# Nanobody mutations against the chaperone NapD

Target, NapD from Paracoccaceae: MTDELHIASFALRCDPAQTGDLLAALRALPGVTIGTEDAASGKAVVVMEAPDDRTITRTLAEIQLMPGVVNAALVYQHILNTDELTTTEGSPT

Starting nanobody, numbered sequentially along the chain: QVQLQESGGGLVQPGGSLRLSCAASGSISSDAILGWYRQPPGKQREWVATINGNGYPDYADSVKGRFAISRDNAKNTVYLQMNDLKPEDTAVYYCNALDSYGTSWGQGTQVTVSS

Folding the sequences together gives this model.
Amino acid sequence: MTDELHIASFALRCDPAQTGDLLAALRALPGVTIGTEDAASGKAVVVMEAPDDRTITRTLAEIQLMPGVVNAALVYQHILNTDELTTTEGSPT
Amino acid sequence: QVQLQESGGGLVQPGGSLRLSCAASGSISSDAILGWYRQPPGKQREWVATINGNGYPDYADSVKGRFAISRDNAKNTVYLQMNDLKPEDTAVYYCNALDSYGTSWGQGTQVTVSS
């Protein structure tokens, strides 16, 4: 049975006056971590891990509506089959 | 950067239908996440529907079964078919596109459901 791990990262631009509250709210979201942040300039890179693309898309929709979010850009997206990482097949050549 | 323009809003009676369109000024990436959001009077903007690059739609519970999102990449357009409209669907509806270049929002189109 193959499980998937969807990984996405995106760059946020935020109103500097609201960035502190925004970062706290982001950290409370399931599967969301802050990669880098600069609260003074209102910039953050957010990394999401989720079981499917639907969860990524819904989380992005929620983030775009958070107070202070000015812009979001999708930087990276990747799908990893977790069972394939734990079951090493083949031999080294 | 993409500019988005919504159209198709208006006044409709409860139980009626409307079809919203959102036209982009330039090419929308096939991988872009497109969506519809709405802002009811006196409330915060809320998510309505999204359609991802694979063409898979998703909906807020309050509209599921009544609304249908679709995209036409050749025309750089996203649609929202709204059926069985209710007074609580009254809002300004916004089109949204998110890709590697950033977020774009339309200016909004008013939908009013009133007897």

All structures and outcomes here were computed, and none came from a binding measurement.

## D58->G

With D58->G, the predicted association with the target deteriorated sharply from that of the starting design, the initial reference. In CDR2, the binder's D58 had formed salt bridges with R54 and R58 on a target helix. Glycine only grazed target R54, and the backbone hydrogen bond from binder Y59 to target R58 also disappeared. The aspartate was probably needed to complement this positive patch.

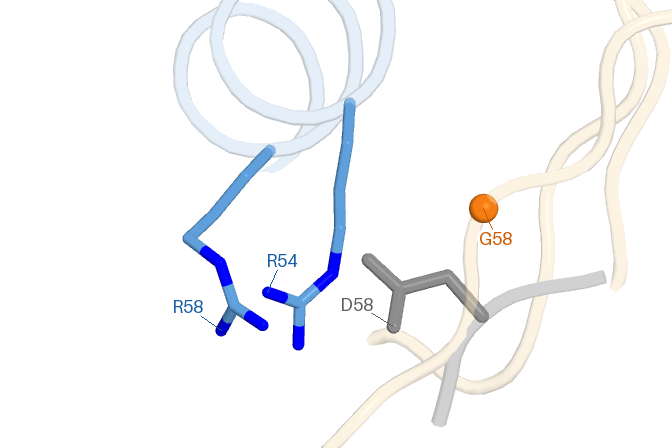
D58->G beside target R54 and R58, with the old side chain gray, the new one orange and target residues blue. Here and below, any dashes link polar atoms that lie close in one sampled model; the text follows the consensus of the predictions, so the two can differ.

## L98->R

The verdict on L98->R was a large predicted destabilization of binding. The binder's L98, in CDR3, had rested against target L60, Q64 and L74, whereas the variant could not be placed reliably. A long, charged side chain was probably a poor fit for this largely hydrophobic site.

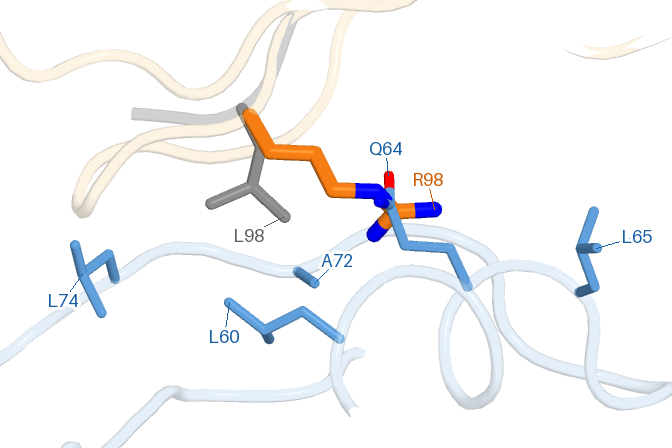
L98->R laid onto the reference pose, with target L60, Q64, L65, A72 and L74.

## N52->Y + D99->M + G102->V

Taken together, N52->Y + D99->M + G102->V appeared to disfavor predicted binding strongly. In the reference, binder N52 hydrogen-bonded to target D53, binder D99 paired its backbone with target L74, and binder G102 skimmed the target strand at N71 to A73. The variant had no dependable binding geometry, and no single mutation could be blamed.

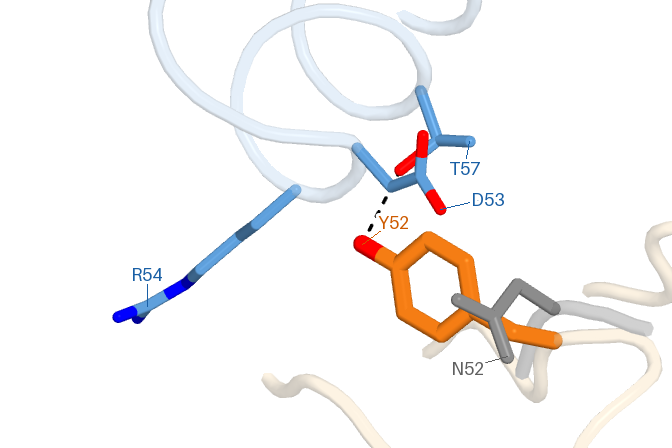
N52->Y with target D53, R54 and T57.

## Y59->W + G102->E

Swapping in Y59->W + G102->E gave a weaker predicted binder. Binder W59 kept the backbone hydrogen bond to target R58, and binder E102 touched the target strand as lightly as glycine had. Next door, binder T103 exchanged a hydrogen bond to target N71 for one to target Q64, suggesting that the CDR3 edge had been disturbed.

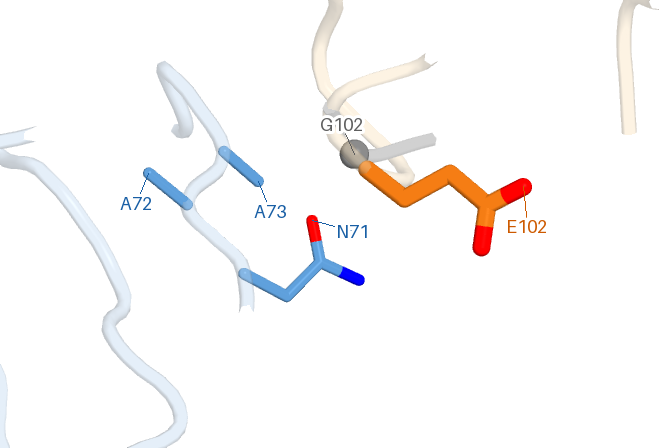
G102->E with target N71, A72 and A73.

## L98->F + S100->R + G102->D

Given L98->F + S100->R + G102->D, predicted binding dropped. Binder F98 reached target F10, A72 and A73 and retained L60 and L74, but left Q64. The new charged side chains hardly engaged the target, and binder T103 again lost a hydrogen bond to target N71. Broader aromatic contact was not enough in this combination.

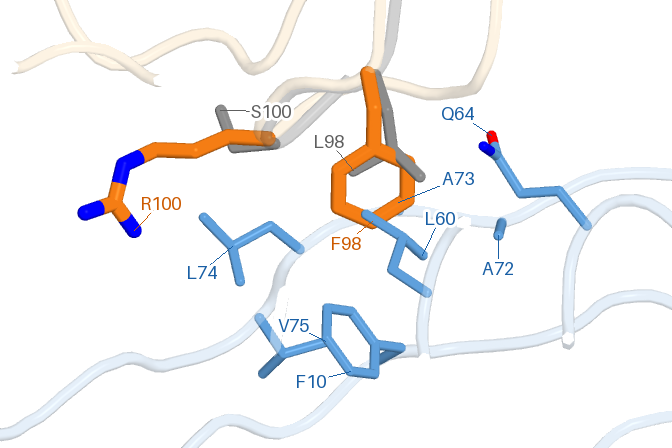
L98->F and S100->R with target F10, L60, Q64 and A72 to V75.

## N52->Q

When the binder was modified by N52->Q, its predicted affinity held steady. The longer amide gave up the hydrogen bond to target D53 and instead lay against target D53 and T57, apparently an even trade. The reference kept N52.

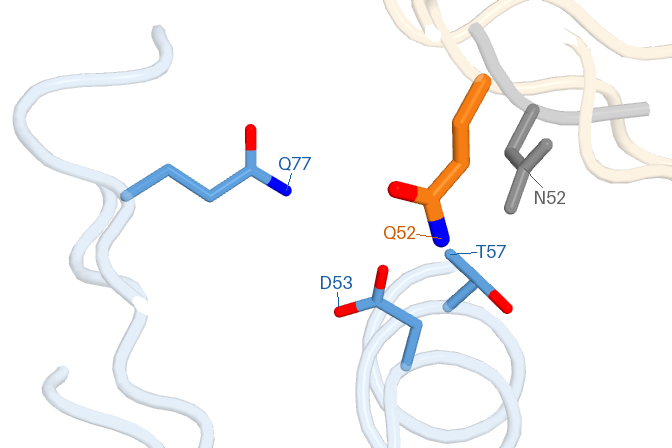
N52->Q with target D53, T57 and Q77.

## Y56->F + L98->I

With Y56->F + L98->I, the predicted association improved, and this variant became the reference. Binder position 56 had no persistent target contact with either ring. Binder I98 stayed against target L60 and Q64 but released L74. Elsewhere, binder I33 settled against target F10 and T57, and binder N54 gained a hydrogen bond to target D53. The branched isoleucine may have let the neighboring loops seat better, although its effect was not isolated.

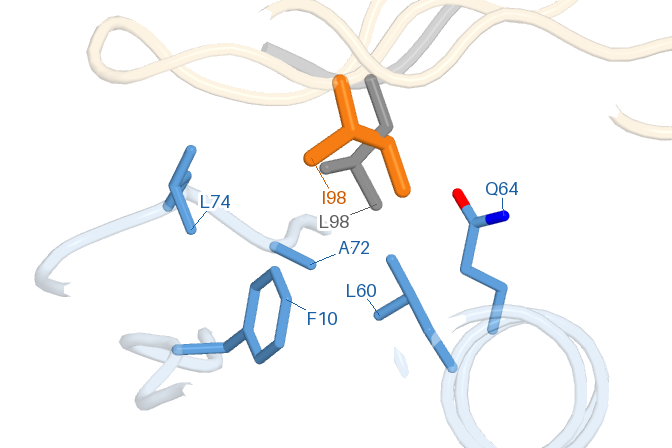
L98->I with target F10, L60, Q64, A72 and L74.

## D58->Y + I98->V + D99->I

D58->Y + I98->V + D99->I was predicted to be heavily destabilizing for binding. The variant removed the binder carboxylate paired with target R58, shortened the side chain against target L60 and Q64, and altered the residue whose backbone bonded to target L74. Its placement was uncertain. Losing D58 was a plausible cause, given the glycine result, but the other mutations could have contributed.

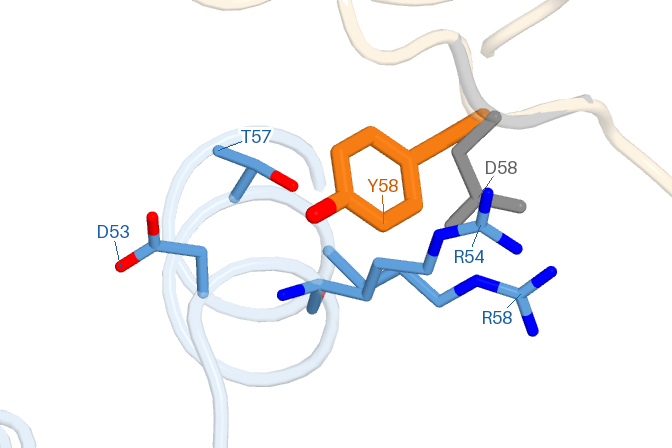
D58->Y laid onto the reference pose, with target D53, R54, T57 and R58.

## G102->H

Taken on its own, G102->H appeared to disfavor predicted binding. Histidine merely brushed target N71 to A73, as glycine had. Further away, binder I33 lost target F10 and T57, and binder N54 lost its bond to target D53. The local contacts did not explain this, but glycine may have permitted a backbone shape that seated the whole binder well.

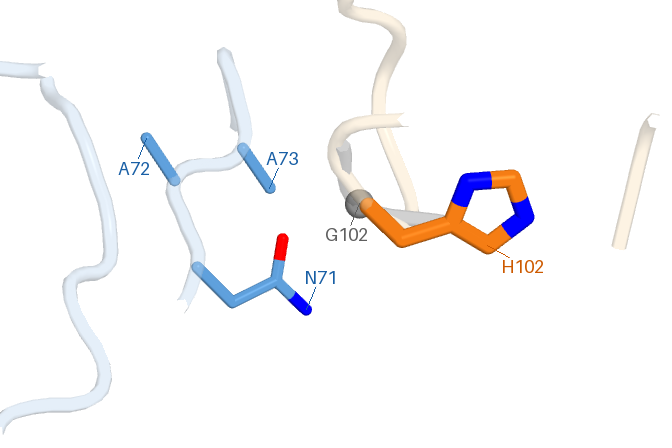
G102->H with target N71, A72 and A73.

## D58->E + N96->V + G102->A

Swapping in D58->E + N96->V + G102->A left a much weaker predicted binder with no trustworthy docked arrangement. Glutamate kept the negative charge facing target R58 but extended its reach. Valine could not reproduce the side-chain hydrogen bond from binder N96 to target Q64, and alanine restricted the CDR3 backbone. Whether glutamate alone would have been tolerated remained open.

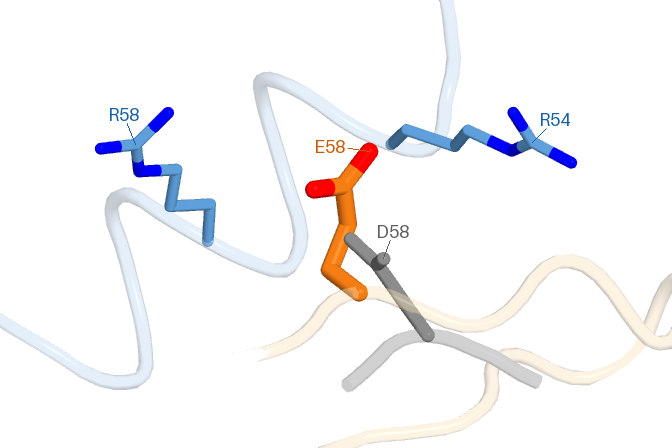
D58->E with target R54 and R58.

## I33->L + D99->L

Given I33->L + D99->L, predicted binding declined. In CDR1, binder L33 kept target T57 but no longer met F10, while binder L99 preserved the backbone bond to target L74. Binder T50 also lost target T57, and hydrogen bonds to target D53 and N71 disappeared. A new contact between binder W105 and target Q64 apparently did not compensate.

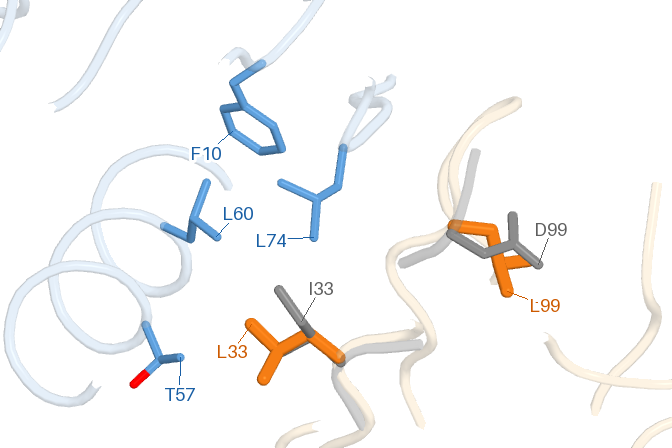
I33->L and D99->L with target F10, T57, L60 and L74.

## I33->F

After modification by I33->F, predicted affinity rose, and the mutation was carried into the reference. Isoleucine had touched target F10 and T57, whereas phenylalanine spread across target F10, I56, L60 and Q77. In this background, the larger ring probably filled the mostly hydrophobic space between the target's helix and strands more completely.

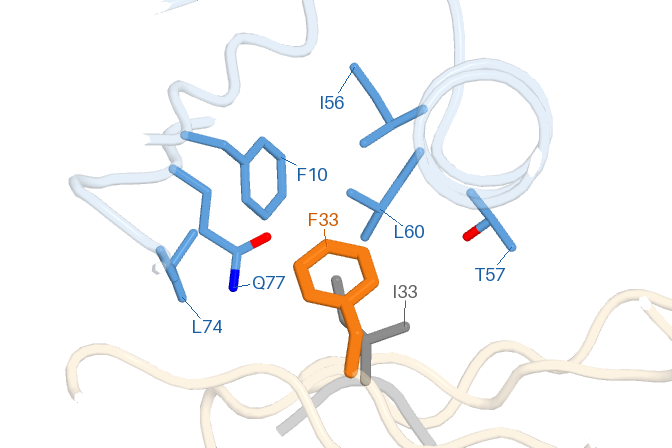
I33->F with target F10, I56, T57, L60, L74 and Q77.

## D31->P + N96->S + S100->Y

With D31->P + N96->S + S100->Y, the predicted association deteriorated. Binder P31 and Y100 both made firmer contact with target L74 than their predecessors, Y100 also reached target V75, and binder S96 kept the hydrogen bond to target Q64. Binder T103 lost its packing against target N71, but the contacts offered no clear explanation for the decline.

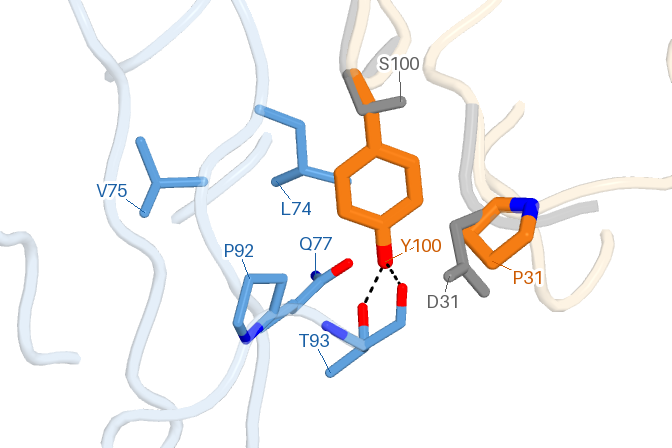
S100->Y and D31->P with target L74, V75, Q77, P92 and T93.

## F56->Y + Y59->A

F56->Y + Y59->A came out neutral for predicted binding and was not carried forward. Either ring at binder position 56 leaned on target D53. Binder A59 retained the backbone hydrogen bond to target R58, suggesting that the tyrosine side chain mattered little. A salt bridge from binder D61 to target R58 appeared without a net benefit.

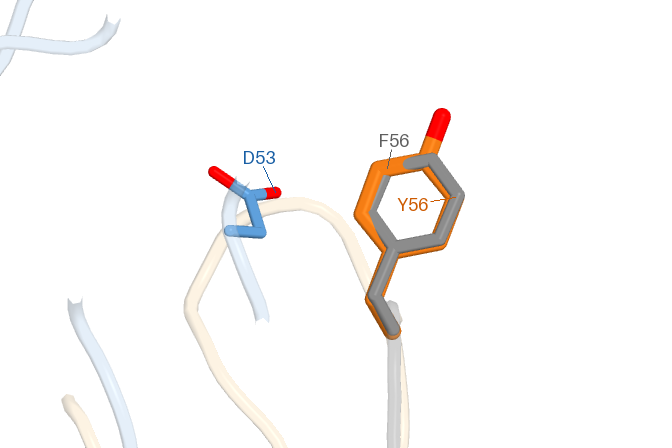
F56->Y with target D53.

## D58->Q + D99->F + T103->L

In combination, D58->Q + D99->F + T103->L appeared to disfavor predicted binding severely. The binder adopted a different pose, with its Q58 near target A11, R13 and N71, and its F99 and L103 at target T57. The salt bridges from binder D58 were gone, as were the bonds from binder D99 and T103 to target N71, A72 and L74. Changing both anchoring regions probably cost the original orientation.

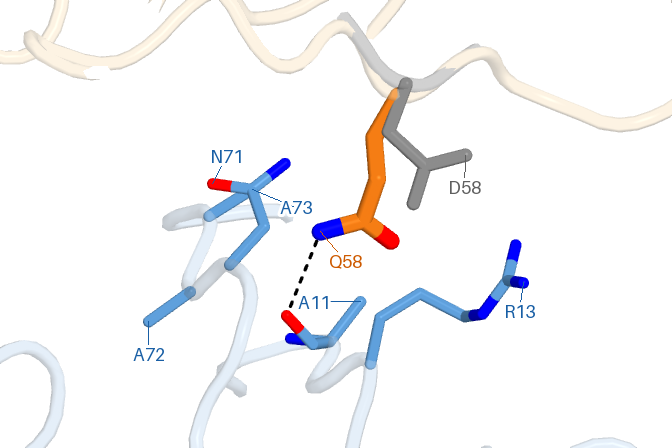
D58->Q with the old binder laid onto the new pose, beside target A11, R13 and N71 to A73.

## N54->R + F56->Y + P57->K

Swapping in N54->R + F56->Y + P57->K produced a stronger predicted binder, which became the reference. Binder R54 replaced a hydrogen bond to target D53 with a salt bridge and reached target I79. Binder Y56 lay against target D53 and R54, while binder K57, like proline, made no lasting contact. Binder F33 added target L74, and binder D61 paired with target R58. The new arginine's charge pairing was a plausible source of the gain, but it was not tested alone.

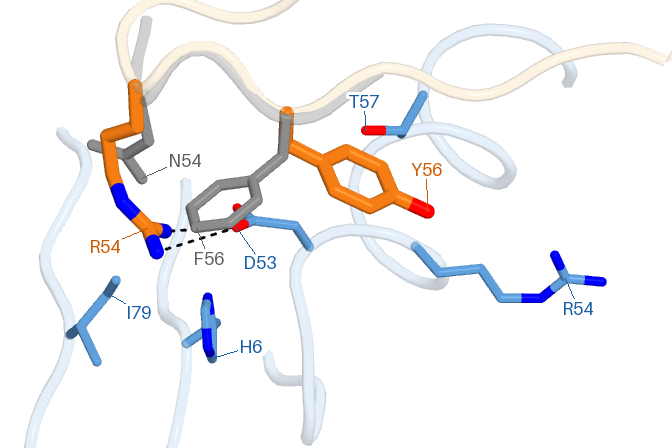
N54->R and F56->Y with target H6, D53, R54, T57 and I79.

## Y59->F

Given Y59->F, predicted binding stayed level, and the reference kept tyrosine. The binder's hydrogen bond to target R58 came from the backbone and survived, consistent with the hydroxyl being dispensable.

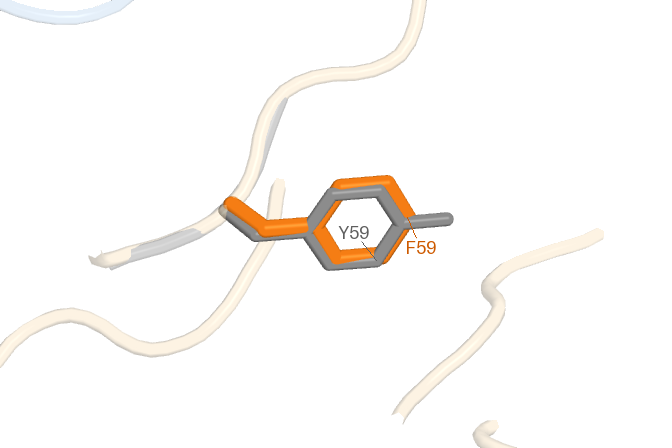
Y59->F, with no target residue close enough to be drawn.

## F33->I

With the binder modified by F33->I, predicted affinity was about unchanged, and the reference kept phenylalanine. Isoleucine retained target F10 and L60 but gave up I56, L74 and Q77. Meanwhile, binder Y37 regained a hydrogen bond to target Q64, and binder I98 touched target A73. The ring's earlier advantage thus seemed to depend on context, perhaps mattering less once CDR2 had changed.

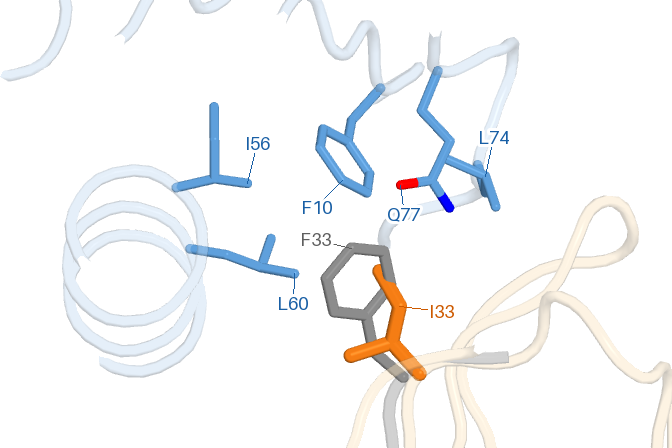
F33->I with target F10, I56, L60, L74 and Q77.

## R54->Q + I98->P

With R54->Q + I98->P, the predicted association deteriorated greatly. Binder Q54 lost the salt bridge to target D53 and scarcely reached target I79. Binder P98 met target A72 in place of F10, L60 and Q64, and the neighboring backbone bond from binder D99 to target L74 broke, possibly because proline distorted the loop. Binder N52 also lost its bond to target D53. The damage could not be apportioned between the mutations.

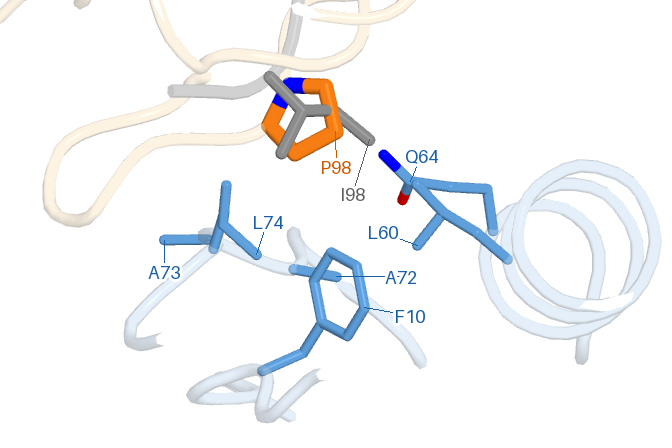
I98->P with target F10, L60, Q64 and A72 to L74.

## The resulting design

The best design carried I33->F + N54->R + P57->K + L98->I, with position 56 back at tyrosine. It was predicted to bind far better than the start, through a confidently modelled interface.

Its sequence: QVQLQESGGGLVQPGGSLRLSCAASGSISSDAFLGWYRQPPGKQREWVATINGRGYKDYADSVKGRFAISRDNAKNTVYLQMNDLKPEDTAVYYCNAIDSYGTSWGQGTQVTVSS

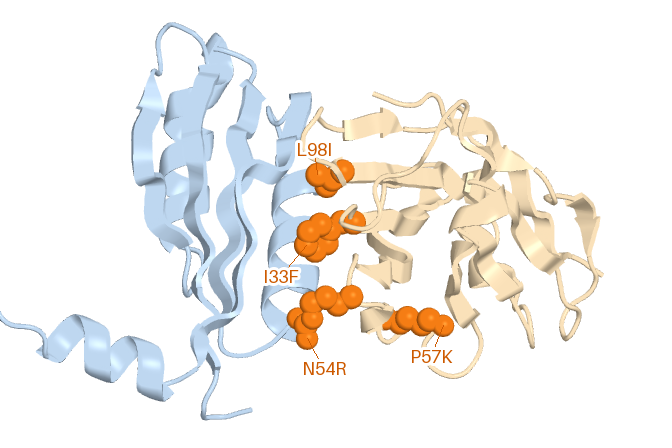
The final complex, with the target pale blue, the binder pale orange and the side chains that differ from the start as orange spheres.

## What the predictions favored

At the hydrophobic patch around target F10 and L60, the predictions favored nonpolar side chains: isoleucine at binder position 98 and phenylalanine at 33, where isoleucine did about as well in the final background. Binder framework residues Y37, R45 and W47, which were never varied, covered the target helix at R58, A61 and L65.

The charged end of that helix favored complementary partners. Aspartate at binder position 58 faced target R54 and R58, and every variant replacing it fared far worse, although only glycine was tested alone. Target D53 was met by arginine at binder position 54 and an amide at 52. Binder position 59 bonded through its backbone and tolerated phenylalanine or alanine.

Along the target strand from N71 to L74, the favored designs kept the hydrogen bonds from binder D99 and T103, with glycine at 102 and with N96 bonding to target Q64 nearby. The predictions argued against losing the charge at binder position 58, placing arginine or probably proline at 98, or adding a side chain at 102. Hydrophobic replacements at 99 also appeared only in poorer variants, though always alongside other mutations.